User: The target is a type II toxin-antitoxin system prevent-host-death family antitoxin from Streptomyces.

Target sequence: METTSGSADDLRSGWSPVLTRVRLKAAHHVVTRHGHAAAVLVPAAWHAQAGGTVTDTITAETAVRGLSDLLDRAQGGEHVAVTHRGKPAAVAVPPEWHAQTTSSAPDDRADTTAQAVTDPT

Starting nanobody: QLQLVESGGGLVQAGGSMRLSCAASGSIINYEMGWHRQAPGKQRELVAAIVDGLTYYDDSVKGRFTISRDNTKNTVYLQMNSLKVEDTAVYYCARYNFTPSGPSFYWGQGTQVTVSS

This is the structural model for those sequences.
């Protein structure tokens, strides 16, 4: 899973590249505000598989123009789907939900020896 | 349905330039399209795309590669400048279909690009 991070201000000016990474590379993008995670933009398919429930759907244009409101909604526990030209783009999710969902017990190959072998060079 | 045929690959010296073409069998005006590449032993990776009318470039090619489209010729191009040995790969044209279950990719046959030092 690729994870990127940027501020809300960076996202306003670079919205399209971020959405393209989420849609085509299945990237998760952490949006920060005042140095703290405010939301995570995740692939719509991943969100559905992870058991997320969308509470609203808005356009990317609406999301960008009301980014503070989107971040407030995600911090308040909402999962907001974002579309662009009528097509799925991303879901904005609460950072705590994302952390819990991605830090679930790793699959069978989370070897306990990872700490011992992290220094091969 | 929509057939994609890449061309323009070959051997080129490092620092050189090359232009790839992706000819489609029909109209491309309503499709999201891009270029991917696969080096031997590696996974196919996104290089550049035109999605929602805007261009995207992988960081490894930004500033060196340019994607463009000519809807009247049903062709997508990849102009590659300042080529490096690490750009050696099979380059694939793709059409995307974005669904709630994720993107579907429709691939061309690929064209080999080899960059010699």
């Amino acid at each position: 899973m690729e994870t990127t991070s940027g501020s809300a201000d960076d996202l306003r000016s670079g919205w399209s590249p971020v959405l393209t990474r989420v849609r085509l590379k299945a990237a998760h993008h952490v949006v920060t505000r005042h140095g703290h995670a405010a939301a995570v933009l995740v692939p719509a398919a991943w969100h559905a598989q992870a058991g997320g429930t969308v509470t609203d759907t808005i356009t990317a244009e609406t999301a960008v123009r009301g980014l503070s409101d989107l971040l407030d909604r995600a911090q308040g526990g909402e999962h907001v789907a974002v579309t662009h030209r009528g097509k799925p783009a991303a879901v904005a999710v609460p950072p705590e939900w994302h952390a819990q969902t991605t830090s679930s017990a790793p699959d069978d190959r989370a070897d306990t020896t990872a700490q011992a072998v992290t220094d091969p060079t | 349905q929509l057939q994609l045929v890449e061309s323009g690959g070959g051997l080129v010296q490092a620092g050189g330039s090359m232009r790839l073409s992706c000819a489609a069998s029909g109209s491309i005006i309503n499709y999201e399209m891009g270029w991917h590449r696969q080096a031997p032993g590696k996974q196919r990776e996104l290089v550049a795309a035109i999605v929602d009318g805007l261009t995207y470039y992988d960081d490894s090619v930004k500033g060196r590669f340019t994607i463009s489209r000519d809807n009247t010729k049903n062709t997508v191009y990849l102009q590659m400048n300042s080529l490096k040995v690490e750009d050696t790969a099979v380059y694939y044209c793709a059409r995307y279909n974005f669904t709630p279950s994720g993107p579907s990719f429709y691939w061309g046959q690929g064209t080999q690009v080899t960059v010699s030092s």

Expert: All structures and changes in binding discussed here are predictions, not measurements.

User: Numbering sequentially along each chain, what does Phe105Ser do in the nanobody's CDR3?

Expert: Computed binding goes down. Phe105 rests against Leu24 on a target helix, while serine keeps no lasting contact. Losing that hydrophobic pairing probably explains the drop. The starting design remains the parent.

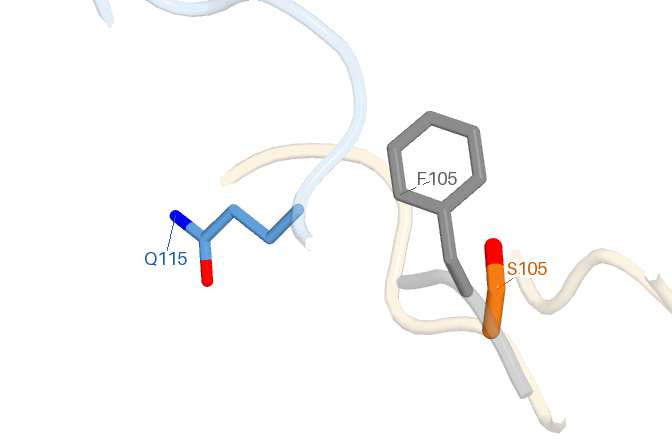
Phe105Ser with target Gln115, the old binder overlaid on the new pose, showing the old side chain in gray, the new in orange and the target in blue. These views use one predicted model apiece and draw its polar contacts as dashes; the text goes by what most predictions agree on, which may be fewer bonds.

User: What about Pro103Thr, in the same loop?

Expert: The predicted effect is positive. Proline only grazes target Arg23 and Leu24, whereas threonine, in a shifted pose, hydrogen-bonds to the Arg23 backbone. Unlike proline, threonine can donate hydrogen bonds, which may anchor the loop. This candidate becomes the parent.

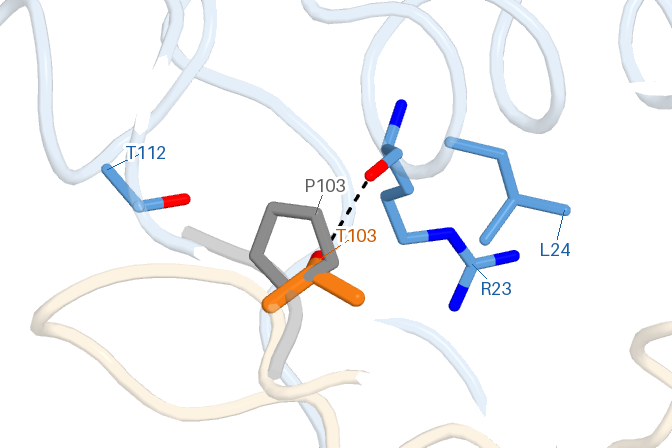
Pro103Thr with target Arg23, Leu24 and Thr112, the old binder overlaid on the new pose.

User: How does Phe98Met in CDR3 fare?

Expert: It is disfavored by the calculation, so Phe98 stays. The ring lies against target Arg23, Leu24 and Lys87. Methionine keeps the first two but loses Lys87, although the pose shifts and binder Asp52 gains contact with target Arg85. The flat phenyl ring may better span the hydrocarbon stems of arginine and lysine.

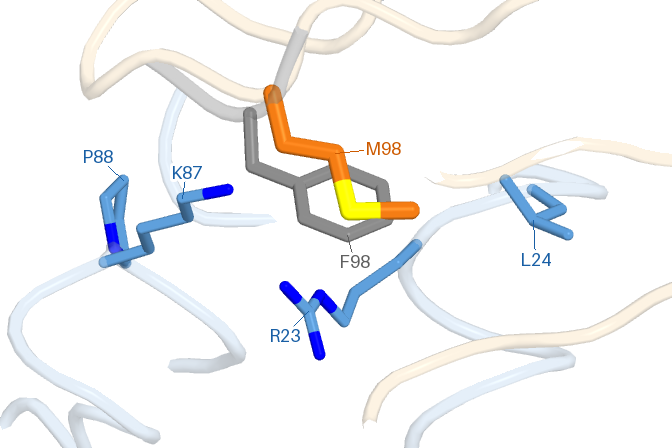
Phe98Met with target Arg23, Leu24, Lys87 and Pro88.

User: And Glu32Asp in CDR1?

Expert: Computed binding goes down sharply, and the edit is dropped. Glu32 has no stable target partner in the parent. The shorter aspartate forms a salt bridge with target Arg21, but in a different pose, so the bridge may come at the expense of the wider fit.

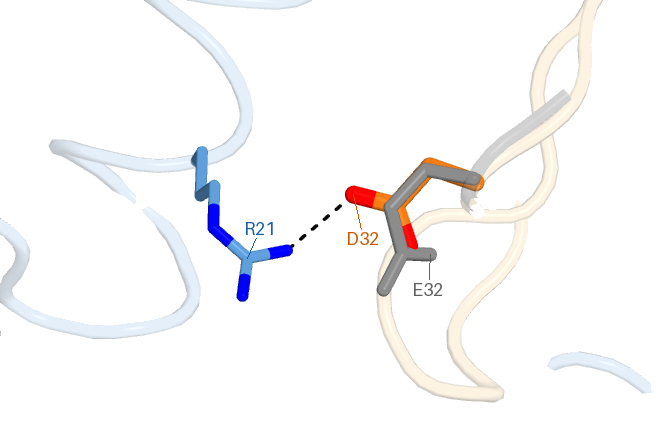
Glu32Asp with target Arg21, the old binder overlaid on the new pose.

User: What happens with Pro100Arg and Phe105Gln together in CDR3?

Expert: This candidate is far inferior by the score and is set aside. Pro100 sits against Pro88 on a target strand, while arginine merely brushes that residue and target Ala44 and Ala45. Gln105 gives up target Leu24. As the pose shifts, binder Leu54 gains target Ser16 and binder Tyr56 loses target Pro17. Both edits replace nonpolar contacts with polar groups, so either could be responsible.

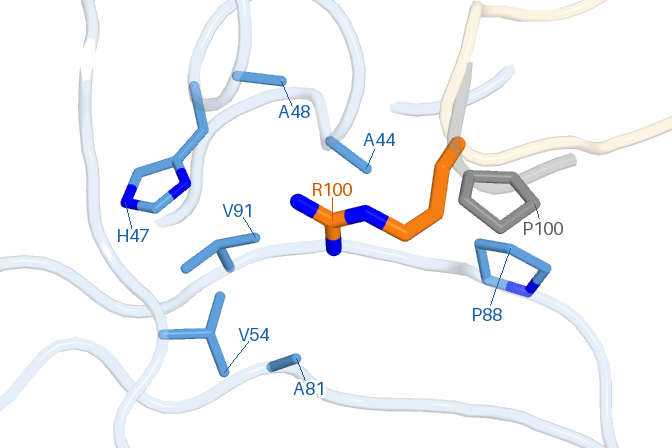
Pro100Arg with target residues including Ala44 and Pro88.

User: What does Gly102Ser do in CDR3?

Expert: It is predicted to diminish binding greatly, so glycine stays. Both residues only skim target Ala45, and the contacts don't explain the loss. The loop may need a backbone shape that glycine adopts more easily.

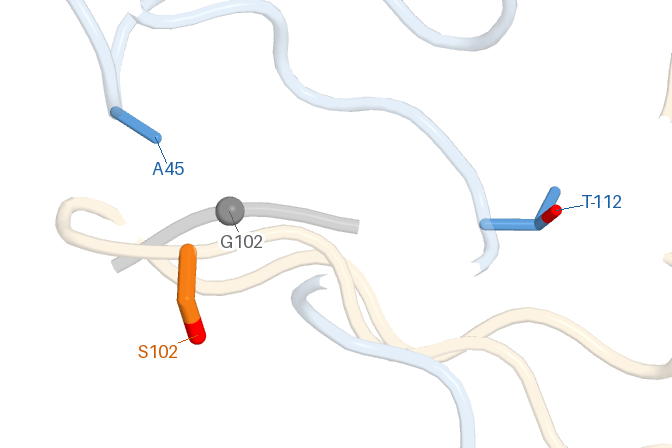
Gly102Ser with target Ala45 and Thr112.

User: How about Thr103Val with Phe105Tyr?

Expert: The predicted effect is strongly negative, and the parent stands. The pose shifts, and valine, which has a methyl in place of threonine's hydroxyl, leans on target Leu24 instead of bonding to the target's Arg23 backbone. Tyr105 hardly reaches Leu24. The lost bond and the looser ring contact could both matter.

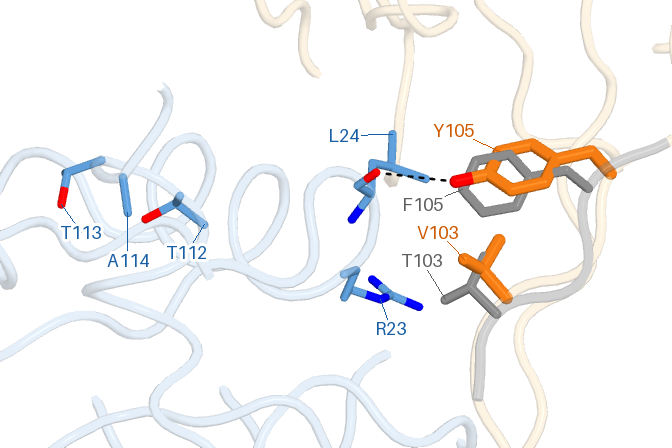
Thr103Val and Phe105Tyr with target Arg23, Leu24, Thr112, Thr113 and Ala114.

User: And Tyr96Ile with Ser104Asn, both in CDR3?

Expert: The pair is heavily disfavored by the calculation and is not kept. Isoleucine meets target Leu24 as tyrosine does, and neither residue at 104 holds a target contact. In the shifted pose, binder Asp52 gains a salt bridge with target Arg85, while binder Tyr56 leaves target Arg21. The tyrosine at 96 may help seat the binder, but its effect isn't isolated.

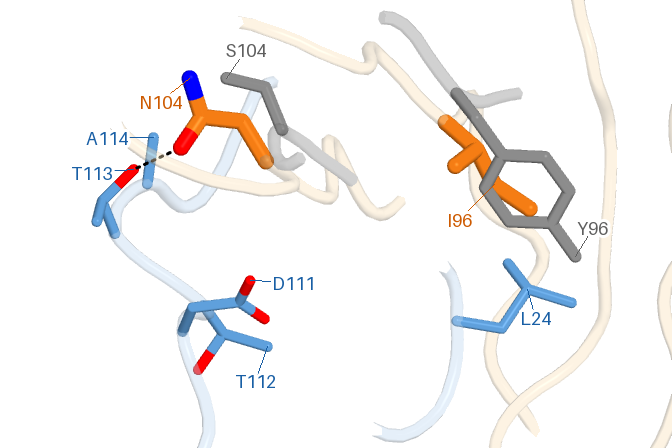
Tyr96Ile and Ser104Asn with target Leu24 and Asp111 through Ala114.

User: What about Tyr106Arg, at the end of CDR3?

Expert: Computed binding is about level, so the parent is unchanged. Tyr106 has no persistent target contact, and arginine just grazes target Asp119. The pose shifts, letting binder Arg95 form a salt bridge with Asp119 and binder Asp52 meet target Arg85. Exposed charge pairs often do little more than repay the cost of shedding water, which may apply here.

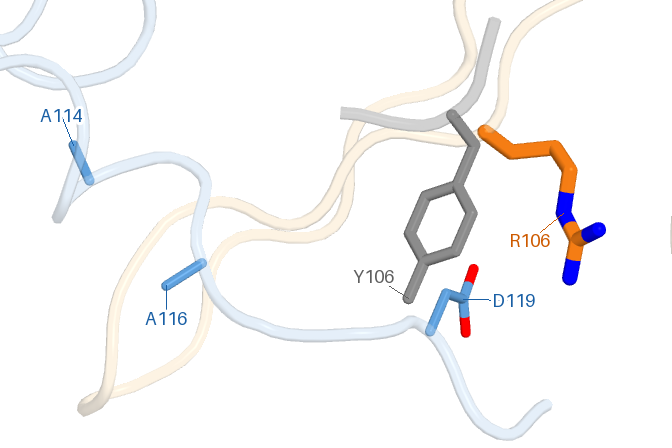
Tyr106Arg with target Ala114, Ala116 and Asp119.

User: What comes of Tyr96His with Pro100Leu in CDR3?

Expert: Computed binding goes down steeply, and neither edit is kept. In the parent, Tyr96 rests on target Leu24 and Pro100 on target Pro88. The candidate has no reliable pose, so its contacts can't be read. A smaller, more polar ring or the loss of proline's rigidity could unsettle the loop.

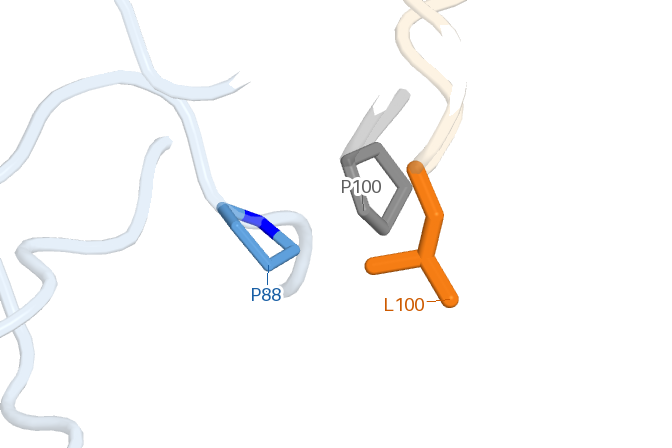
Pro100Leu with target Pro88.

User: How do Tyr57Asp in CDR2 and Ser104Ile in CDR3 fare together?

Expert: They are predicted to boost binding, and both enter the parent. Neither position engages the target consistently before or after, so the contacts leave the gain unexplained, and neither edit can take the credit alone.

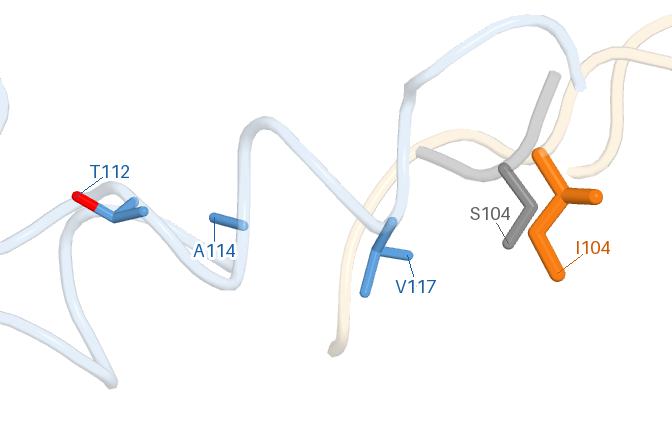
Ser104Ile with target Thr112, Ala114 and Val117.

User: What about Phe98Tyr with Thr103Pro?

Expert: This candidate is inferior by the score, so the parent stays. Tyr98 hydrogen-bonds to target Arg23 and touches Lys87, but loses phenylalanine's contact with Leu24. Pro103 meets that leucine while giving up the bond to the Arg23 backbone. Binder Glu32 also takes over the Arg23 salt bridge from binder Asp52 and hydrogen-bonds to target His84. Since threonine alone outranks proline at 103, the lost backbone bond probably contributes.

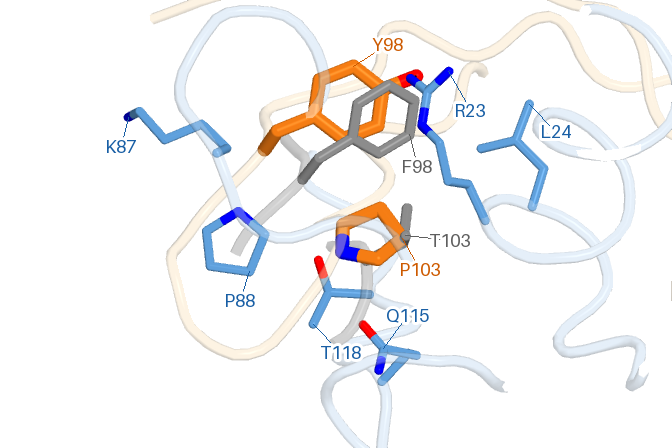
Phe98Tyr and Thr103Pro with target residues including Arg23, Leu24 and Lys87.

User: What happens with Glu32Asp in CDR1, Val51Leu and Leu54Tyr in CDR2, and Asn97Asp in CDR3?

Expert: The combination is favored by the calculation and becomes the parent. Leu51 settles against target Thr20, which valine only brushes. Tyr54 covers target Ser16 and Pro17, where leucine scarcely reaches Ser16. Asp97 grazes target Lys87, unlike the unengaged asparagine, and position 32 has no lasting partner either way. Binder Asp52 loses its bridge to target Arg23 and its contact with His84. Fuller packing along the helix may outweigh those losses, but no edit is isolated, and Glu32Asp, heavily disfavored alone, may simply be tolerated here.

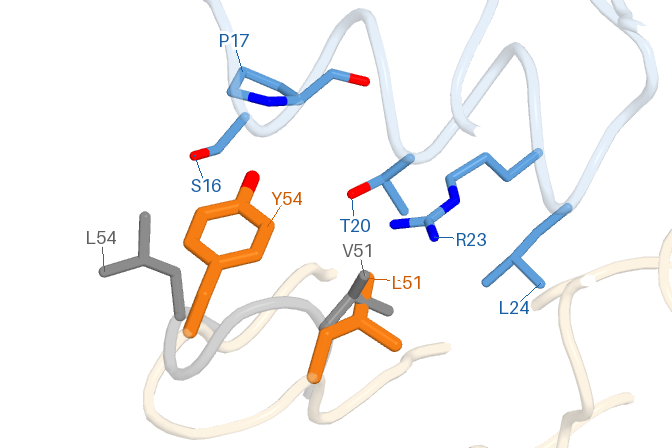
Leu54Tyr and Val51Leu with target Ser16, Pro17, Thr20, Arg23 and Leu24.

User: And Tyr54Gln with Phe98Trp?

Expert: The predicted effect is sharply negative, and both are discarded. Glutamine loses target Pro17 and only skims Ser16. Tryptophan keeps phenylalanine's target partners, Arg23, Leu24 and Lys87. The missing ring at 54 is a plausible cause, though extra bulk at 98 could also hurt.

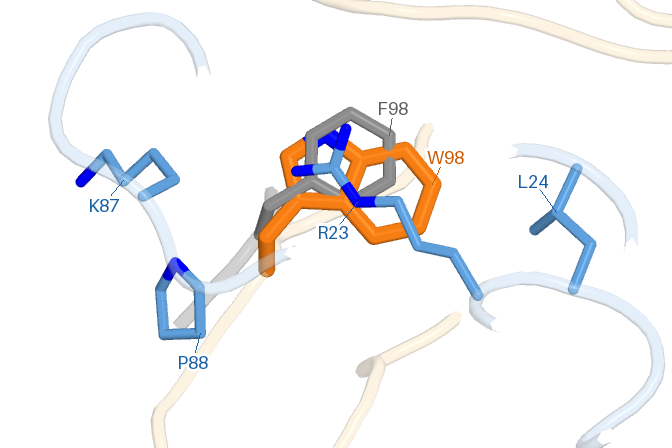
Phe98Trp with target Arg23, Leu24, Lys87 and Pro88.

User: What does Phe105Trp do?

Expert: It is predicted to diminish binding, so Phe105 remains. Tryptophan holds on to target Leu24 and adds Ala114, so lost contacts don't explain the drop. The site may simply fit a plain phenyl ring better.

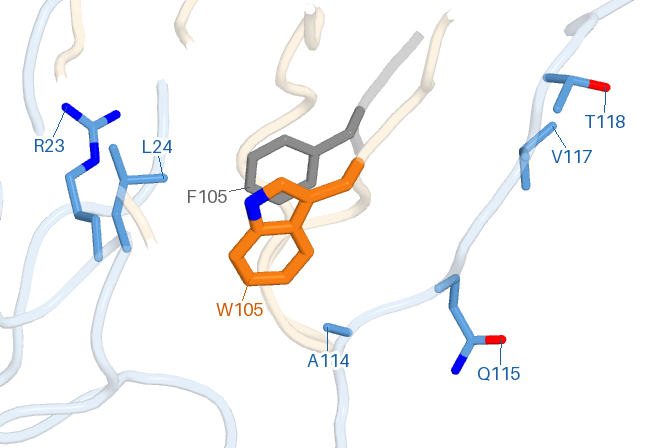
Phe105Trp with target residues including Leu24 and Ala114.

User: How about Asp58Tyr in CDR2 with Phe98Asp in CDR3?

Expert: This candidate is far inferior by the score, and the parent stands. No dependable pose emerges. The edits remove both the charge that pairs with target Lys25 and the ring lying across target Arg23, Leu24 and Lys87, and either loss could be costly.

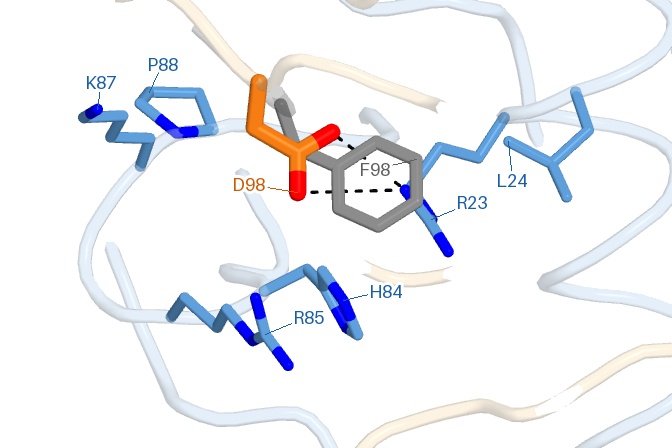
Phe98Asp with target residues including Arg23, Leu24 and Lys87.

User: Which design ranks highest overall?

Expert: The one carrying Glu32Asp, Val51Leu, Leu54Tyr, Tyr57Asp, Asn97Asp, Pro103Thr and Ser104Ile. It is far superior to the start by the score, and its interface is predicted with confidence.

Final nanobody: QLQLVESGGGLVQAGGSMRLSCAASGSIINYDMGWHRQAPGKQRELVAAILDGYTYDDDSVKGRFTISRDNTKNTVYLQMNSLKVEDTAVYYCARYDFTPSGTIFYWGQGTQVTVSS

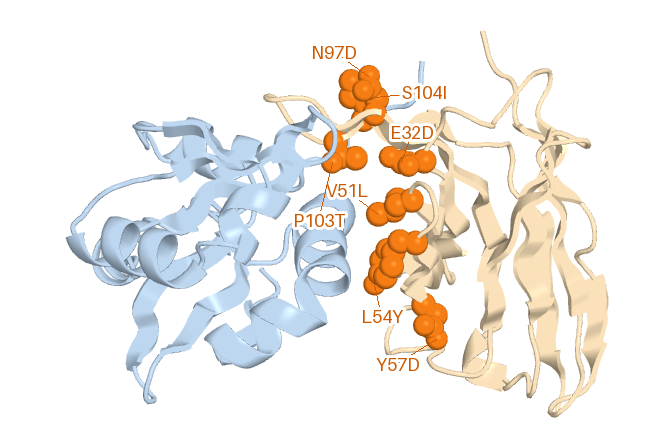
The final complex, with the target in pale blue, the binder in pale orange and the side chains that differ from the start as orange spheres.

User: What does this target want from a binder?

Expert: The predictions favor a hydrophobic cluster around target Leu24, made of the binder's framework Leu46 and CDR3's Tyr96, Phe98 and Phe105, with phenylalanine preferred at the last two. They also favor a hydrogen-bond donor at 103 for the target's Arg23 backbone, glycine at 102, and proline at 100 against target Pro88.

In the top-ranked CDR2, bulky Leu51, Tyr54 and Tyr56 cover the target helix from Ser16 to Arg21, while acidic Asp52 and Asp58 pair with target Arg85 and Lys25, respectively. Support for these, and for positions 46, 96 and 100, comes only from modelled contacts or combined edits.

The predictions argue against polar or larger side chains at 105, replacing Phe98 or Gly102, and removing the hydroxyl at 103. They also give no reward to candidates that gain a salt bridge while moving the pose.